A lysine stands just past a glycine-rich loop in gluconokinase from Gluconobacter oxydans, offering a positive charge to whatever docks beside it. That enzyme was our target, and its partner was a 64-residue minibinder. The structures and binding effects described here all came from computation, and none was measured.

The target sequence: MTEHETQMGLKPRFLVVMGVSGTGKTTVATGLATRLGWHFQEGDALHPPANVEKMSTGQPLTDADRAPWLALCHDWLREQVKAGHGAVLTCSALKRSYREQLRGDDLPIEFVHIDTSTGELADRLQRREGHFMPASLLPSQLATLEVPGDDEPVIRVSGEKHPDVVLEELIRHFQAED

The starting binder: SEREKKEEAAKGFEKVLDEALAQGKIDQKAYDEFIRDLEDVFDDEDFFYALSYYIREFREALAQ

The two are predicted to dock like this:
């Protein structure tokens, strides 16, 4: 409340930049943080040691393993809300249940979904399929993605655009709302 | 550090690949291709998701 307005006079916001791999989440999130004076956290960096150890022994993570990680991400966001500085976290957040856990019942979190068209993804997959490249992660992420509903606090932006363009669009969007 | 976490977790995928090669489930060409896949995603913002996905796929293949 009495804390930081950004250098551009914007109200602090608490964002999770989400979406499938390769959509430029970190570029957009760090750009927002730098331009607006908000705090940045890479969600992957918050994995607890138990998750790192489990994978180091050749075992995959389950949703039960992800729950403590999502709780740490939620805790970071809660701390930012209490501080009032504005914050941006990166997290693919592909399932609604993950987004619900990140937001909890009482945090004013908004999701920025960097969306990409099914046609664009299909074009990328076909180009790789006809090449020496082995299978990619993308089909698994597409199958997992539960597109945020209109009942969720989501801002949708196109992943087909360059991340710098997405960044400028988001800043203009926030300026118009303030 | 985040790099150290990624390097530590990546050892698990390499173990799964080594086992698959030893059992004849993949050949050396496939092994080398999957190592390149891991290297390609190392700096990806979804590295742990990608790593977990690949480990699961290979463990399922090894169980058959």
């Amino acid at each position: 409340m009495t804390e930081h307005e950004t250098q551009m006079g914007l109200k602090p916001r608490f964002l999770v930049v989400m979406g499938v791999s390769g959509t430029g989440k970190t570029t957009v999130a760090t750009g927002l943080a730098t331009r607006l004076g908000w705090h940045f956290q890479e969600g992957d960096a918050l994995h607890p040691p138990a998750n790192v150890e489990k994978m180091s022994t050749g075992q995959p993570l389950t949703d039960a393993d992800r729950a403590p990680w999502l709780a740490l991400c939620h805790d970071w966001l809660r701390e930012q809300v209490k501080a009032g500085h504005g914050a941006v976290l990166t997290c693919s957040a592909l399932k609604r249940s993950y987004r619900e856990q990140l937001r909890g019942d009482d945090l004013p979190i908004e999701f920025v979904h960097i969306d990409t068209s099914t046609g664009e993804l299909a074009d990328r997959l076909q180009r790789r399929e006809g090449h020496f490249m082995p299978a990619s992660l993308l089909p698994s992420q597409l199958a997992t993605l539960e597109v945020p509903g209109d009942d969720e606090p989501v801002i949708r932006v196109s992943g087909e655009k360059h991340p710098d363009v997405v960044l400028e669009e988001l800043i203009r969007h926030f300026q118009a709302e303030d | 550090s985040e790099r150290e976490k990624k390097e530590e977790a990546a050892k698990g995928f390499e173990k799964v690949l080594d086992e698959a090669l030893a059992q004849g489930k993949i050949d050396q060409k496939a092994y080398d291709e999957f190592i390149r896949d891991l290297e390609d995603v190392f700096d990806d913002e979804d590295f742990f998701y990608a790593l977990s996905y690949y480990i699961r796929e290979f463990r399922e293949a090894l169980a058959q």

The lysine, target K25, faced an acidic binder loop, while the binder's helices 1 and 3 supplied the other main contacts. Each variant was built on the current lead and compared with it.

## Variant 1

We began with K5->R and Y49->E. In helix 1, K5 hydrogen-bonded to the backbone of target A45 and H47 and touched V52. In helix 3, Y49 met target L137, S140 and Q141.

The calculation favored the pair, which became the current lead. R5 kept the backbone bonds, while E49 formed a salt bridge with target R66, hydrogen-bonded to H47 and rested against W69. The new charge pairing plausibly helped, though neither substitution was tested alone.

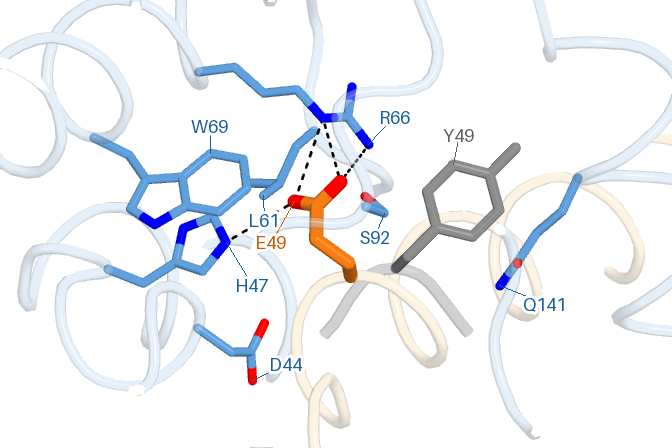
Y49->E near target H47, R66 and W69, with the old side chain gray, the new one orange and target residues blue. Only one of the repeated predictions is pictured each time, with dashes for its possible hydrogen bonds; only those that persist from model to model count as bonds in the text.

## Variant 2

Next came Y53->T, E57->Y and R59->S, all in helix 3. Y53 lay against target L94, Q141 and T144, E57 hydrogen-bonded to target S140, and R59 to the backbone of target G58.

The calculation was indifferent, and the lead stayed. T53 and Y57 both reached target L137, but S59 lost the backbone bond, so gains may have offset losses.

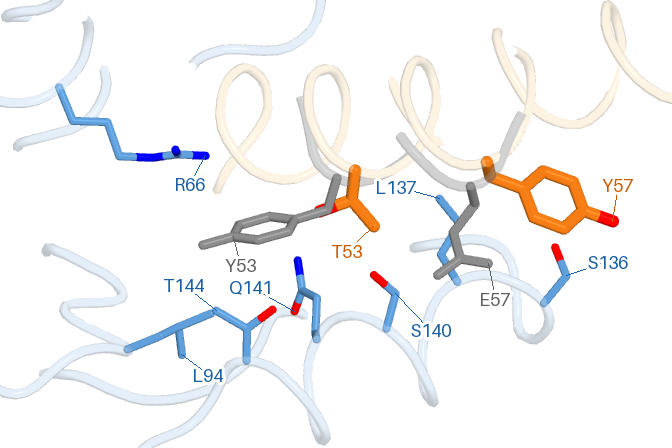
Y53->T and E57->Y near target L94, S136, L137 and S140.

## Variant 3

This variant combined A50->L, Y53->L and R59->Q. Little A50 only grazed target S21, L137 and Q141, while Y53 and R59 had the contacts just described.

It was slightly favored and carried forward. L50 nestled against target S21, M133 and L137, and L53 against target S140 and Q141. Binder Q59 kept the bond to target G58 and added P60. Leucine may have filled a partly greasy space that alanine left open.

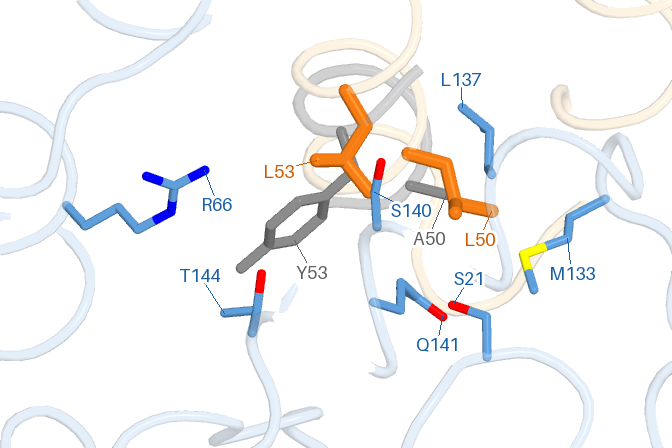
Y53->L and A50->L among target S21, M133, L137 and Q141.

## Variant 4

G12->Q and V16->L in helix 1 accompanied D46->S in the loop. G12 brushed target S56, V16 touched target T57, and D46 bonded to target S21 and paired with K25.

The calculation strongly disfavored the set. Q12 lay against target S56, L16 made little contact, and S46 held target K25 by a hydrogen bond alone. Losing the salt bridge or crowding helix 1 could have been responsible.

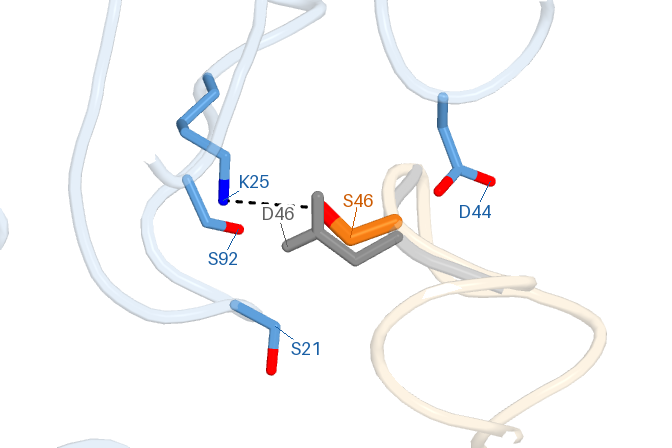
D46->S beside target S21, K25 and D44.

## Variant 5

Back in helix 3 came I55->Q and R56->E. I55 covered target M55 and G58 through P60, and R56 bonded to the backbone of target L61.

Neither favored nor disfavored, the pair was set aside. Q55 kept the packing and bonded to the backbone of target M55, while E56 merely touched target P60. One hydrogen bond perhaps made up for the other.

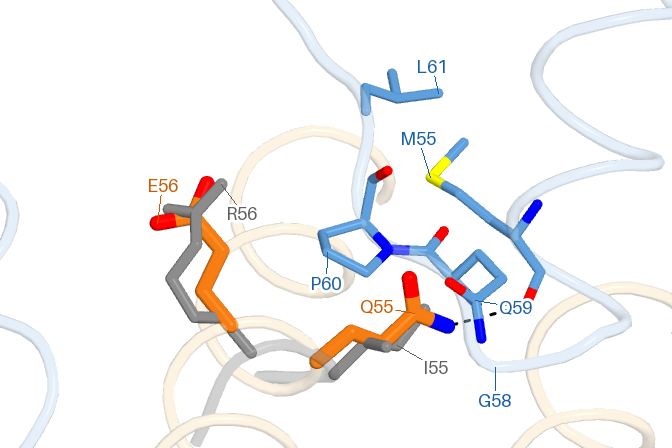
I55->Q and R56->E beside target M55, P60 and L61.

## Variant 6

E49->Y and L50->A restored two starting residues, alongside Q59->L. E49 had engaged target H47, R66 and W69; L50, target S21, M133 and L137; and binder Q59, target G58 and P60.

This combination was heavily disfavored. The binder could not be placed reliably, so no new contacts could explain the result, though disturbing three attachment points together was a plausible cause.

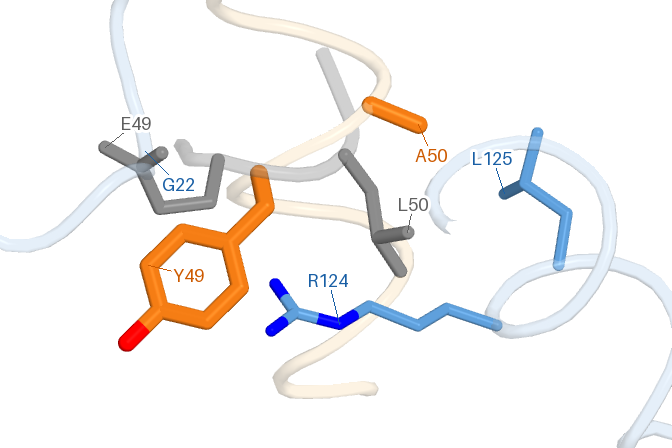
E49->Y and L50->A, with the old binder overlaid on the new pose, near target G22, R124 and L125.

## Variant 7

Here G12->I joined L50->A and L53->Y. G12 skimmed target S56, L50 sat against target S21, M133 and L137, and L53 met target S140 and Q141.

The calculation disfavored it by a wide margin. I12 pressed on target S56 and Y53 reached target L94, but A50 made scant contact and binder R5 lost its backbone bonds. Added bulk at 12 and lost bulk at 50 were both suspects.

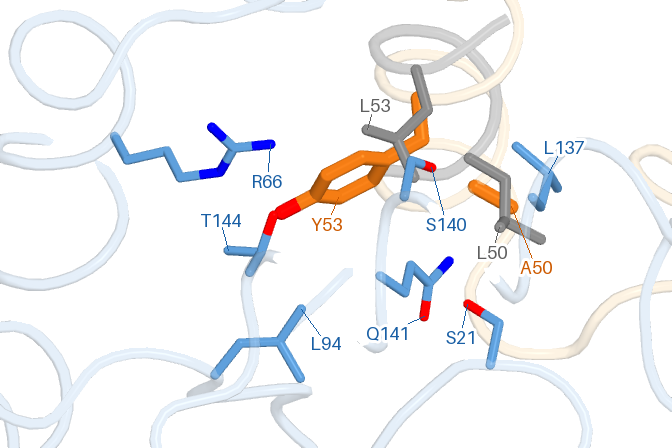
L53->Y and L50->A near target S21, L94, L137 and Q141.

## Variant 8

E45->D shortened a loop residue that formed a salt bridge with target K25 and hydrogen bonds with T26.

The calculation had no real preference, so glutamate stayed. D45 held target T26 but lost the bridge and sat near the negative charge of target E42. That bridge was apparently dispensable, perhaps because binder D46 also paired with the lysine.

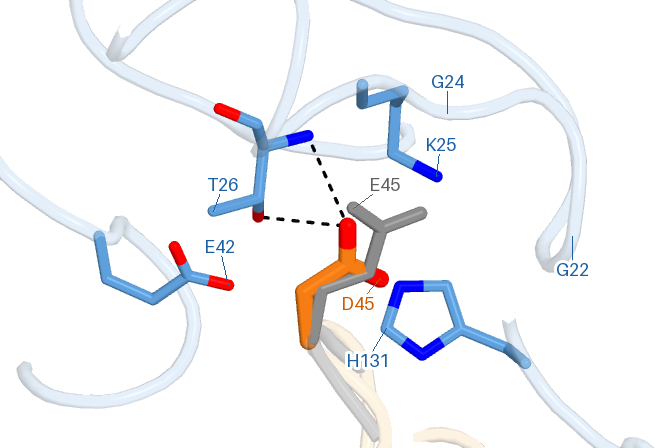
E45->D beside target K25, T26 and E42.

## Variant 9

The substitutions were E8->Y, I55->M and E57->L. E8 touched target V52, I55 covered target M55 and G58 through P60, and E57 touched target L137.

The result was about even, and the lead held. Y8 hydrogen-bonded to target E53, the new methionine kept isoleucine's partners, and L57 spread over target M133, S136 and L137. Extra contacts did not guarantee better predicted binding.

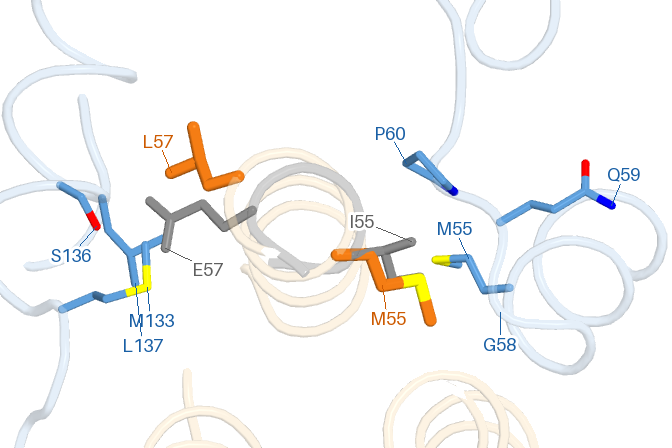
I55->M and E57->L near target M55, P60, M133 and L137.

## Variant 10

V41->I in helix 2 was paired with E57->L. V41 rested on target P134, and E57 on target L137.

The calculation favored neither this variant nor the lead, which remained. I41 shifted to target M133 and L57 made only glancing contact, suggesting little net gain in packing.

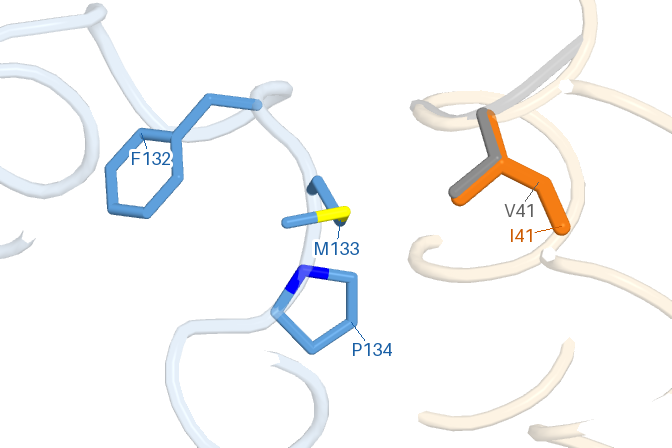
V41->I beside target F132, M133 and P134.

## Variant 11

Then came D44->S, L50->S and L51->I. Binder D44, in the loop, lightly touched target S21, F132 and M133. L50 lay against target S21, M133 and L137, and L51 against target M55.

The trio was disfavored. S44 stayed peripheral and I51 kept its partner, while S50 traded hydrophobic packing for a hydrogen bond to target S21. That trade was the likeliest cost, although it was not isolated.

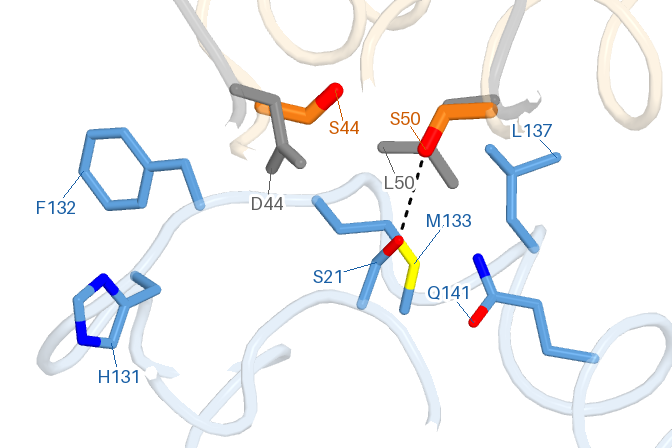
L50->S and D44->S near target S21, F132, M133 and L137.

## Variant 12

V41->I and E57->L returned with E2->N in helix 1. The old residues touched target P134, L137 and A45, respectively.

Slightly favored by the calculation, this became the current lead. N2 and I41 kept the old partners, while L57 hardly reached the target. Only E2->N distinguished it from variant 10, so removing a negative charge in the vicinity of target D44 may have helped.

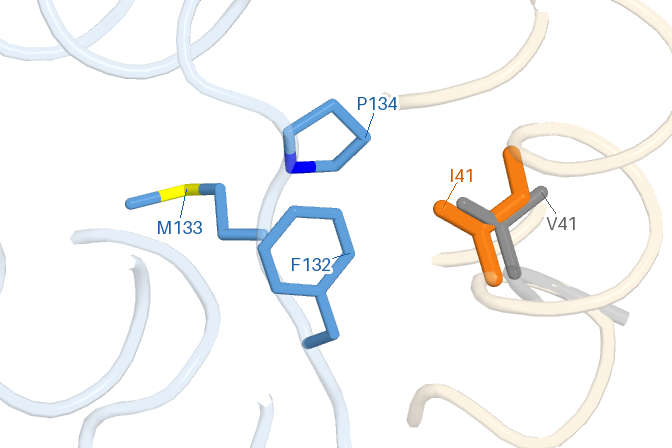
V41->I with target F132, M133 and P134.

## Variant 13

Y54->L replaced a helix 3 tyrosine that leaned on target P134 and L137.

The calculation favored it, and it was carried forward. L54 retained only target L137, while binder D40 gained contact with target P134. The smaller side chain may have let its neighbors settle, though the contacts alone did not establish why.

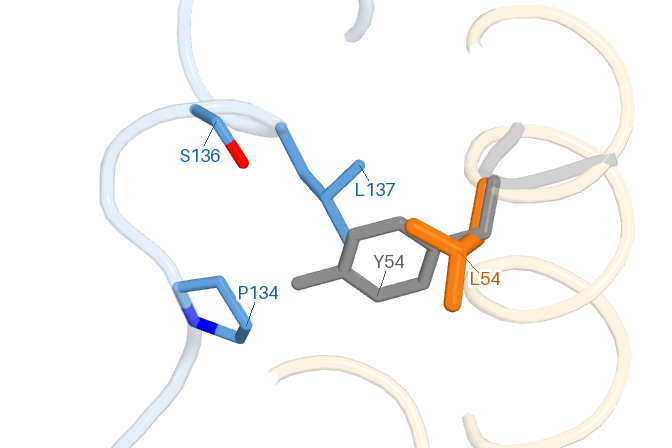
Y54->L beside target P134, S136 and L137.

## Variant 14

A9->N altered a helix 1 alanine in faint contact with target V52 and S56.

It was strongly disfavored. N9 touched target M55 and bonded to the backbone of S56, but binder V16, D40 and E45 each lost a contact. The larger side chain probably shifted the binder out of register.

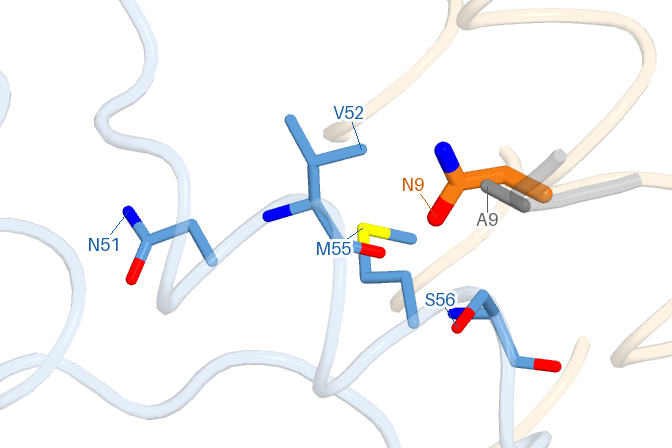
A9->N near target V52, M55 and S56.

## Variant 15

E8->H, G12->N and D46->H came together. E8 and G12 both grazed target S56, while D46 bonded to target S21 and paired with K25.

The calculation disfavored this variant. H8 bonded to target E53, N12 met target S56, and H46 kept a hydrogen bond to target K25 without the salt bridge. As in variant 4, lost charge and added bulk could not be separated.

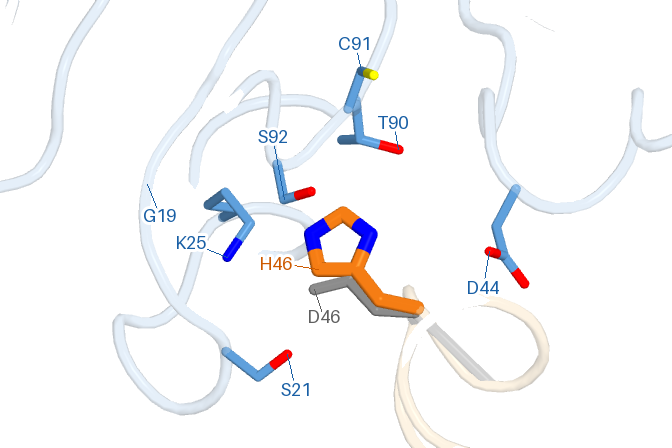
D46->H among target S21, K25, C91 and S92.

## The resulting design

Variant 13 was the overall best, strongly favored over the start and with a confidently predicted interface. It carried E2->N, K5->R, V41->I, Y49->E, A50->L, Y53->L, Y54->L, E57->L and R59->Q.

Its sequence: SNRERKEEAAKGFEKVLDEALAQGKIDQKAYDEFIRDLEDIFDDEDFFELLSLLIRLFQEALAQ

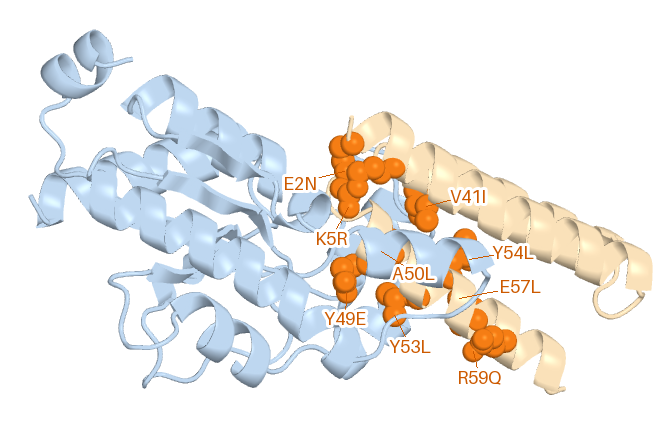
The final complex, with the target pale blue, the binder pale orange and side chains differing from the start as orange spheres.

So what did this target want? The predictions favored an interface built on binder helix 3, with glutamate at 49 facing target R66 and leucines at 50 and 54 against target L137. Of these, only the substitution at 54 was tested alone. Binder F48, L51 and I55 covered target M55, while binder R5, S52 and Q59 hydrogen-bonded to the target backbone. Positions 55 and 57 tolerated varied side chains.

In the binder loop, the predictions accepted either acid at 45 and favored designs that kept aspartate at 46 beside target K25. They argued against shrinking L50 or enlarging A9 and G12, with the cleanest evidence at position 9. On that face of helix 1, the predictions favored staying small, even when a larger residue offered a new hydrogen bond.